# Shaping a minibinder for a HicB-like antitoxin

The target is a HicB-like antitoxin domain-containing protein from candidate phyla bacteria. Its binding site combines a strand surface (Asn26, Val27, Val36, Thr37 and Phe38), a loop (Pro33 and Gly34) and a helical face, where Val52, Leu55 and Trp56 lie among charged side chains.

Target sequence: MKKTGTAHKIYNYIAIFDPAEEGGFNVSFPAFPGCVTFGKTFEEAKGKAREVLGLWLEELFARRERIPMRKSRPIIDEVEVTVRTR

Starting binder sequence: DLLEAFQEAVFQSRDPRAFGRVTLSEFVEEFRERVREGKLSAEEIRNILLQLRVMAKFYAKAFGDDEELERFEELLDEEQ

Folding the sequences together gives this model.
Amino acid sequence: MKKTGTAHKIYNYIAIFDPAEEGGFNVSFPAFPGCVTFGKTFEEAKGKAREVLGLWLEELFARRERIPMRKSRPIIDEVEVTVRTR
Amino acid sequence: DLLEAFQEAVFQSRDPRAFGRVTLSEFVEEFRERVREGKLSAEEIRNILLQLRVMAKFYAKAFGDDEELERFEELLDEEQ
Repeated sequence: MKKTGTAHKIYNYIAIFDPAEEGGFNVSFPAFPGCVTFGKTFEEAKGKAREVLGLWLEELFARRERIPMRKSRPIIDEVEVTVRTR
Repeated sequence: DLLEAFQEAVFQSRDPRAFGRVTLSEFVEEFRERVREGKLSAEEIRNILLQLRVMAKFYAKAFGDDEELERFEELLDEEQ
């Protein structure tokens, strides 16, 4: 028996939550330049991030655009250096 | 770069409703001007249209303003 219907696929992309000086978080996605939003709290920013990313992917699917895919999660870390400024 | 300017406007807006109503109109008009001047490649036009369509839908979904969404989509279709 063949299944006919809507398939759901899980997508994972890095979101950057950058604290704003006036409070809240600016949200961006490195894989999708221009896919941005803002939330007054981290929880609100997370909800809006999911919503805007979902809309972005739906639009790419509707237009049959290529979607960047990853096999593994990137590692984001800090690298400290000391430099002379003279 | 129009894409970067749009990102900054989103970040500077603390009220998405205010952003969607005024800022989207301003960016659509700036986008149309650059298209008329021939300053955008076909790839740039496609990417900016994608961004504007997504943000228009995001605004309408977040605020339930279907009439404003229809207006912006009509304007964006003129640039395809």

The 80-residue binder lays helix 1 across the target's strands and helix 3 along its helical face. All structures and effects here are computed, from comparisons of predicted interfaces, and none is measured. Each mutant is made from and compared with the best binder so far, called the working design.

## The strand surface and the helix edge

The first mutant, Arg53→Leu/Lys61→Arg, is predicted to bind worse. In helix 3, binder Arg53 lies against target Glu59, near the like-charged Arg63, while Lys61 only grazes target Glu51. Leucine removes a charge that could both attract and repel, but the mutant cannot be placed reliably, and neither mutation can be singled out.

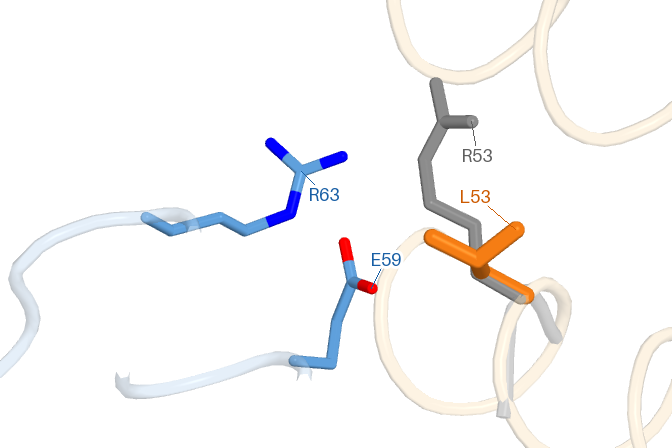
Arg53→Leu near target Glu59 and Arg63, with the old side chain gray, the new one orange and target residues blue. The close-ups each come from a single predicted structure, whose polar contacts are dashed; the text counts only contacts that most of the models share.

Arg14→Lys/Arg46→Ala is disfavored by the calculation. The binder's loop residue Arg14 hydrogen-bonds to the backbone of target Gly23 and rests on Phe38, and Arg46 in helix 3 forms a salt bridge with target Glu65. Alanine cannot make that bridge, and lysine lacks arginine's flat guanidinium group. Either loss may matter, though the mutant's position is uncertain.

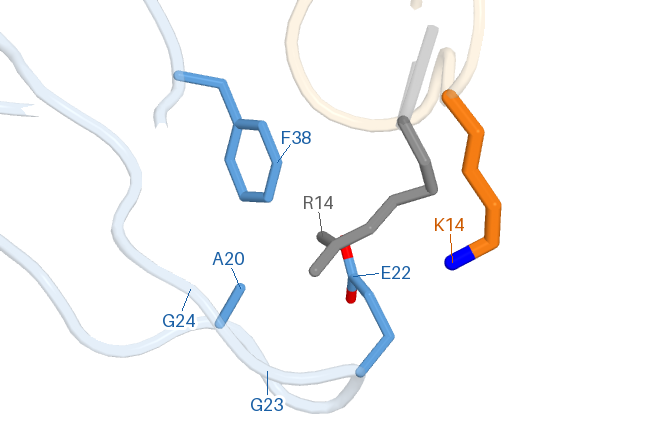
Arg14→Lys beside target Glu22, Gly23, Gly24 and Phe38.

With Val10→Leu/Arg14→Ser, predicted affinity is lower and no dependable pose emerges. Binder Val10 sits on target Val36 and Thr37, where leucine may be too long. Serine, conversely, is probably too short to replace Arg14.

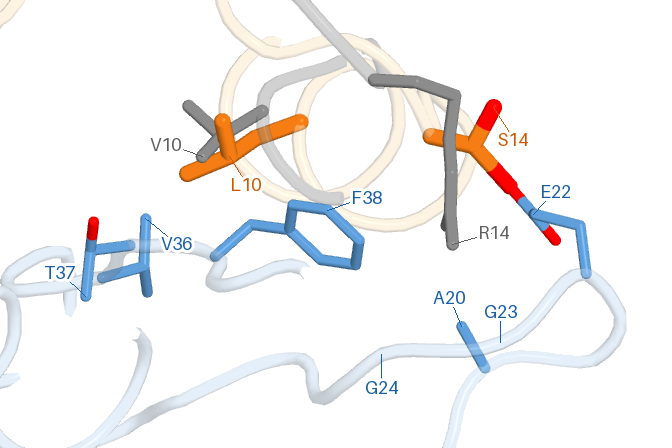
Val10→Leu/Arg14→Ser near target Gly23, Val36, Thr37 and Phe38.

Arg53→Pro/Lys57→Leu is inferior by the score, and its docking is unresolved. Binder Lys57 covers target Leu55 and pairs with Glu59. Leucine cannot supply that charge, and proline is likely to disturb helix 3.

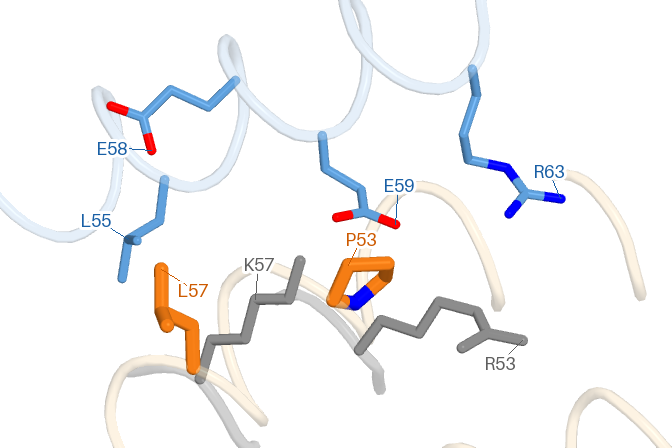
Arg53→Pro/Lys57→Leu, laid onto the earlier pose, with target Leu55, Glu58, Glu59 and Arg63.

Leu3→Tyr/Arg53→Tyr is also predicted to bind worse. Binder Leu3, in helix 1, meets target Pro33 and Gly34. A large ring might crowd this loop, or the charge at binder position 53 might be missed; the model is too uncertain to tell.

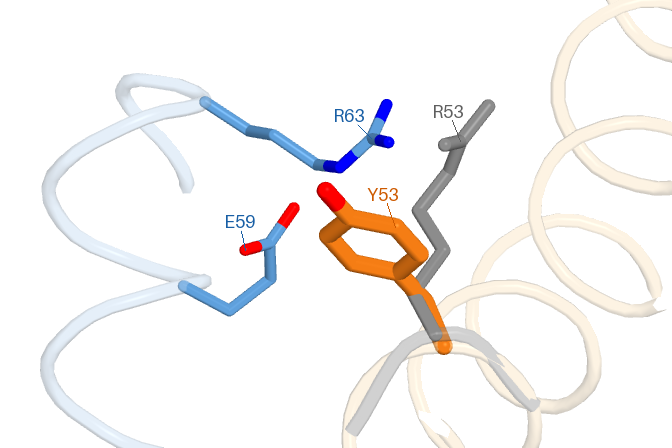
Arg53→Tyr beside target Glu59 and Arg63.

## The binder's aromatic side chains

Phe58→His leaves predicted affinity about the same. In helix 3, binder Phe58 touches target Thr37, Lys48, Glu51, Val52 and Leu55. Histidine gives up Leu55 but hydrogen-bonds to Thr37. Elsewhere, binder Leu50 reaches target Arg63 and binder Arg53 bridges to target Glu59, while helix 1 loses contact with target Pro33, Thr37 and Val27. The gains and losses seem to cancel, and phenylalanine stays.

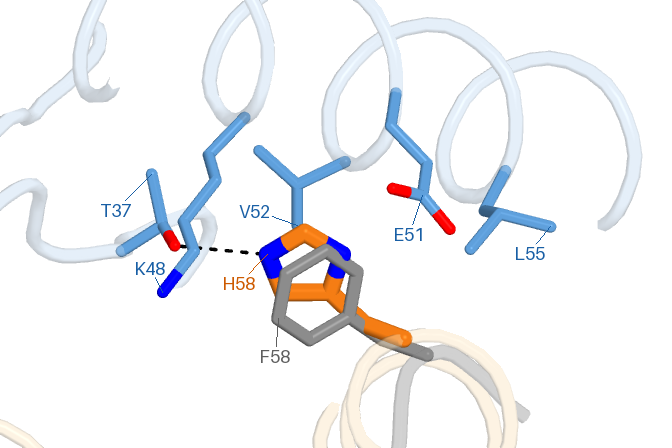
Phe58→His among target Thr37, Lys48, Glu51, Val52 and Leu55.

The calculation disfavors Phe11→Pro and finds no convincing pose for it. Binder Phe11 spreads over target Asn26, Val27 and Val36. Proline removes both the broad ring and a backbone hydrogen-bond donor, so it may harm helix 1 as well as the packing. The starting binder remains the working design.

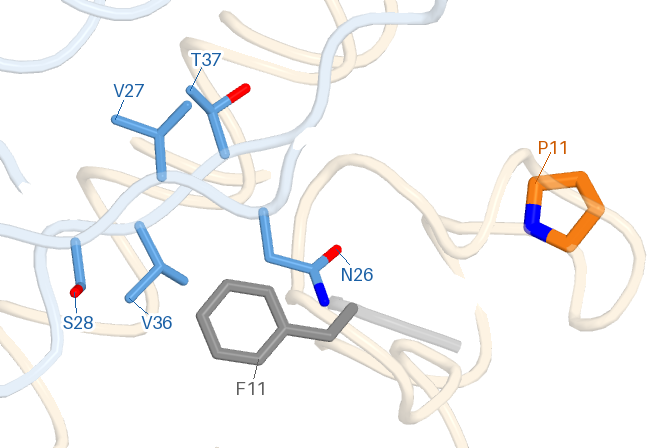
Phe11→Pro, laid onto the earlier pose, over target Asn26, Val27, Ser28, Val36 and Thr37.

## Around target Gly34 and Trp56

Leu3→Val/Leu50→Ile is predicted to bind far better and becomes the working design. Binder Val3 withdraws from target Pro33 and only brushes Gly34. In helix 3, Ile50 keeps leucine's contacts with target Trp56 and Glu59 but exchanges Leu60 for Arg63. Binder Arg53 also gains a salt bridge with target Glu59. The two β-branched side chains may seat the helices better, although their contributions cannot be separated. Similar new contacts accompany Phe58→His without net benefit, so they may not be the whole explanation.

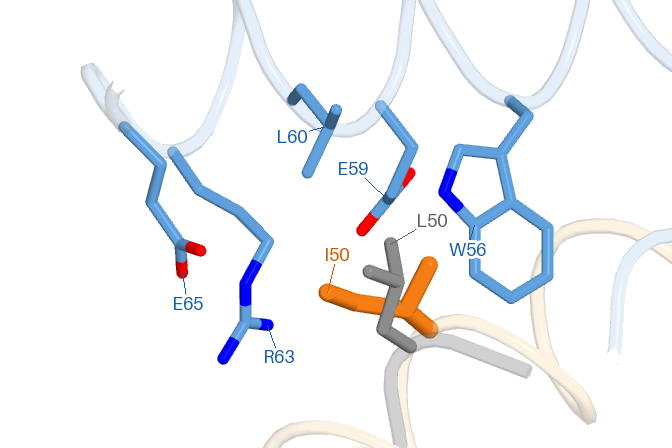
Leu50→Ile among target Trp56, Glu59, Leu60, Arg63 and Glu65.

Gln7→Glu is favored by the calculation and is carried forward. Both side chains at this helix 1 position pack against target Gly34 and Val36, with a hydrogen bond to the Gly34 backbone. The mutation adds negative charge at nearly constant size, but the unchanged contacts do not explain the gain.

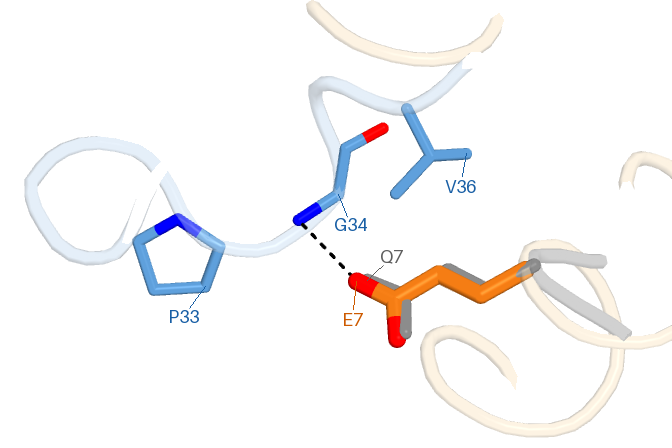
Gln7→Glu beside target Pro33, Gly34 and Val36.

For Val54→Ile/Tyr59→Trp, predicted affinity is much lower, with no trustworthy placement. Binder Val54 rests on target Leu55 and Trp56, whereas its helix 3 neighbor Tyr59 has no consistent target contact. Isoleucine may overfill the interface, or tryptophan may upset the binder's own packing.

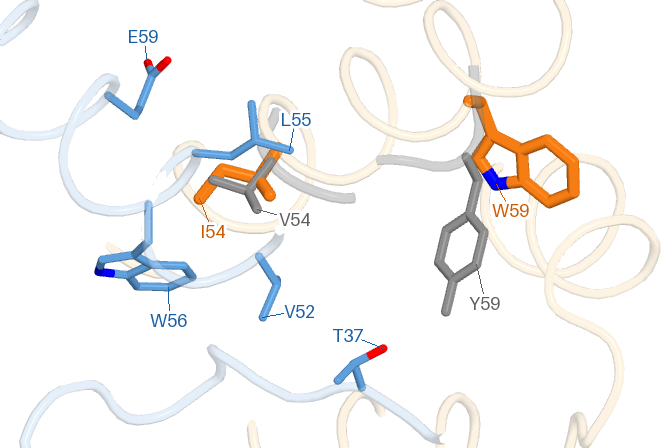
Val54→Ile/Tyr59→Trp near target Thr37, Val52, Leu55, Trp56 and Glu59.

Glu7→Gln/Asp15→Tyr is far inferior by the score, and its binding mode is unclear. It undoes the favored glutamate at target Gly34 and replaces a binder loop residue that has no steady partner on the target. The reversal probably costs something, but tyrosine may also alter the loop.

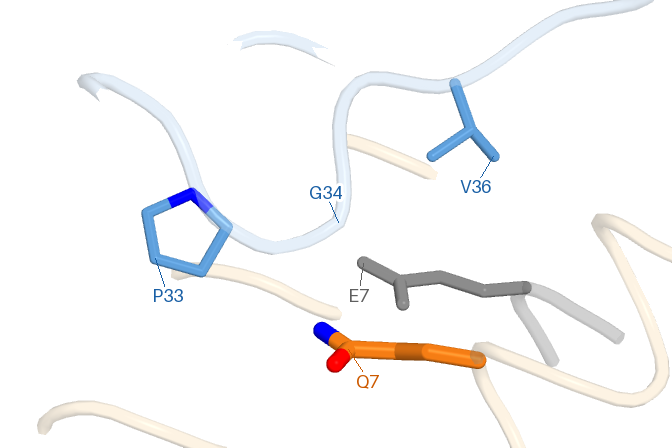
Glu7→Gln, laid onto the earlier pose, beside target Pro33, Gly34 and Val36.

## The strand patch and the charged rim

Phe11→Leu/Arg53→Asn is strongly disfavored by the calculation. Leucine offers less surface to the target's strands than the binder's phenylalanine, and short, neutral asparagine cannot retain the salt bridge to target Glu59. Without a reliable complex, both explanations remain inferences.

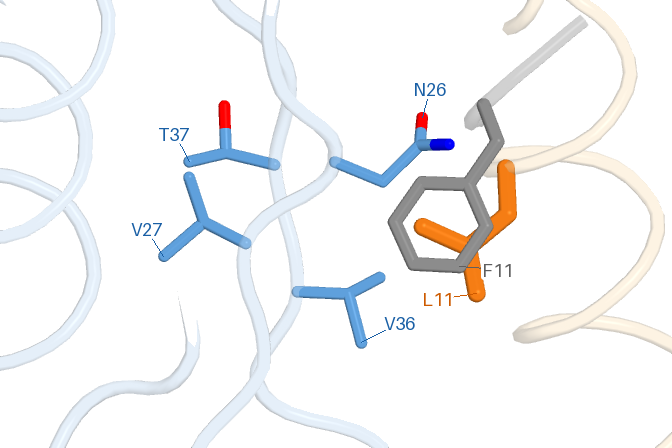
Phe11→Leu over target Asn26, Val27, Val36 and Thr37.

Asp15→Arg/Arg46→Met is predicted to bind much worse and likewise yields no firm pose. Methionine has length but lacks the charge that pairs binder Arg46 with target Glu65. Both mutants lacking this arginine fare poorly, yet both also alter the binder's loop, here by reversing a charge.

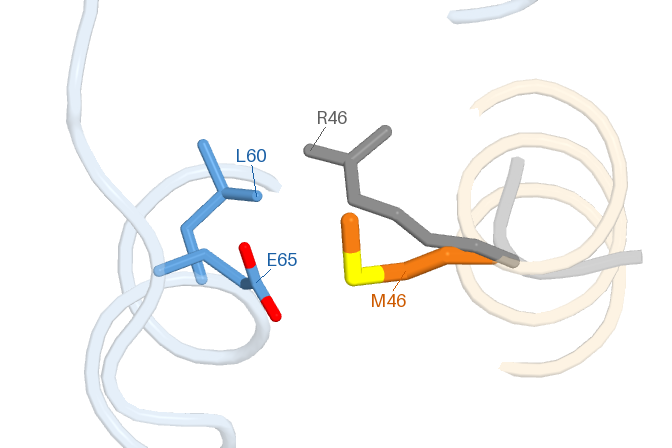
Arg46→Met beside target Leu60 and Glu65.

Leu49→Asp/Lys61→Arg is superior by the score and becomes the working design. In helix 3, Leu49 scarcely reaches target Arg63, and Lys61 by now has no steady partner. Asp49 forms a salt bridge with target Arg63, despite the nearby Glu59, and Arg61 forms one with target Glu58. These pairs appear to outweigh the loss of binder Arg14's contacts and of the bridge between binder Arg53 and target Glu59. Lys61→Arg also appears in the disfavored first mutant, which shows how little a double mutant reveals about either member.

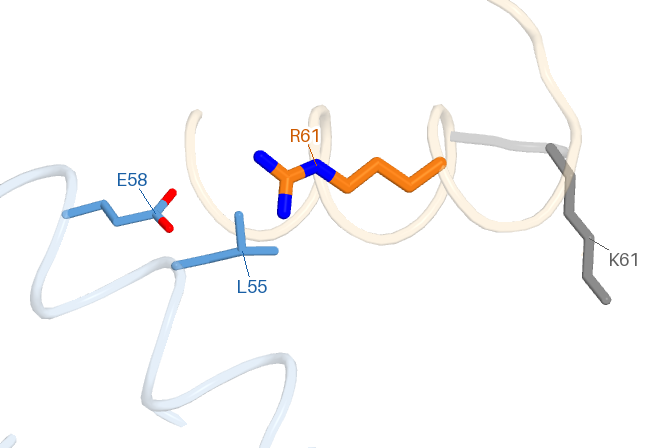
Lys61→Arg near target Leu55 and Glu58, with the old binder laid onto the new pose.

Phe11→Arg/Phe58→His lowers predicted affinity. Binder Arg11 keeps contact with target Asn26 but loses Val27 and Val36. His58 again hydrogen-bonds to target Thr37 and trades Leu55 for Val52, while binder Arg61 switches from target Glu58 to Glu51. Histidine alone is neutral in the starting binder, so lost hydrophobic packing at position 11 is the likelier cause, though the background differs.

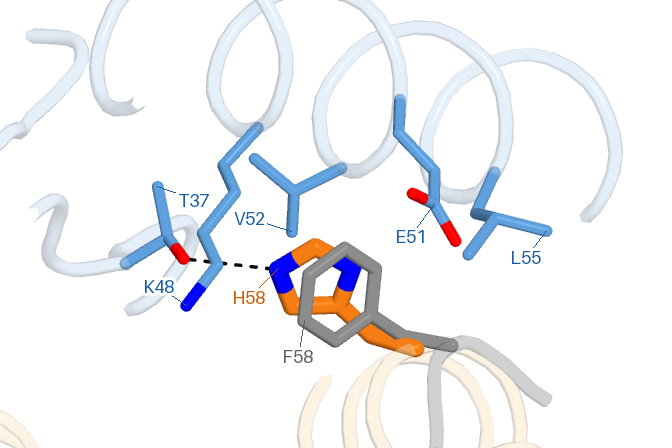
Phe58→His among target Thr37, Lys48, Glu51, Val52 and Leu55.

Asp49→Glu is predicted to bind worse and is not kept. The longer binder side chain retains the salt bridge to target Arg63 and even avoids the close approach to Glu59. The contacts therefore do not account for the decline.

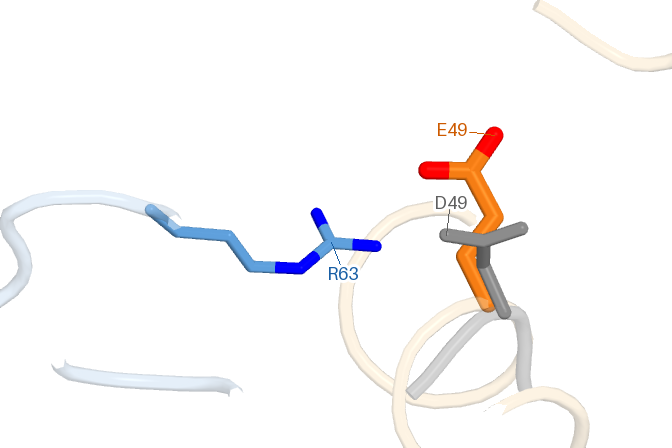
Asp49→Glu beside target Arg63.

## The whole interface

The best design carries Leu3→Val/Gln7→Glu/Leu49→Asp/Leu50→Ile/Lys61→Arg. Its interface is modelled with confidence, and it is predicted to bind far better than the starting binder.

Final binder sequence: DLVEAFEEAVFQSRDPRAFGRVTLSEFVEEFRERVREGKLSAEEIRNIDIQLRVMAKFYARAFGDDEELERFEELLDEEQ

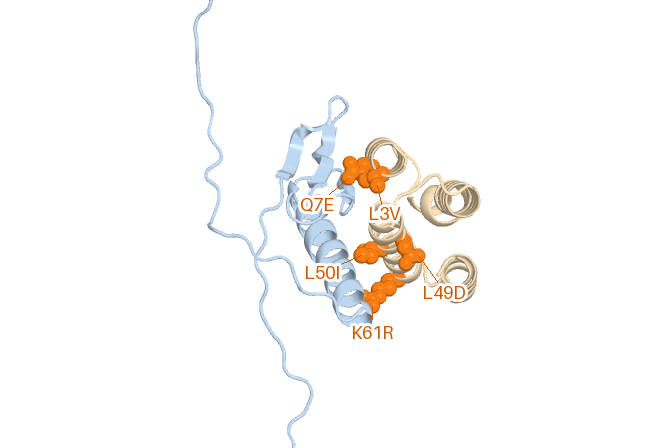
The final complex, with the target pale blue, the binder pale orange and side chains that differ from the start as orange spheres.

On the target's strands, the predictions favor hydrophobic cover from binder Val10 and Phe11. The target's Pro33–Gly34 loop offers backbone hydrogen bonds to binder Glu7, Asn47 and Gln51, with glutamate preferred to glutamine at position 7.

On the target's helical face, the favored design places compact, branched Ile50 and Val54 against Trp56, with Met55 on target Val52. Ile50 is supported only together with the small Val3. A ring at binder position 58 lies against target Lys48 and Glu51, and histidine matches phenylalanine there in the starting binder.

Around this core, the predictions favor complementary charges: binder Arg46 with target Glu65, Asp49 with Arg63, Lys57 with Glu59, and Arg61 with Glu58. They argue against proline in the contact helices and glutamate at position 49. Mutants that replace Phe11, uncharge Arg46 or Arg53, or enlarge Val10 or Val54 are also disfavored, although nearly all of that evidence comes from paired mutations.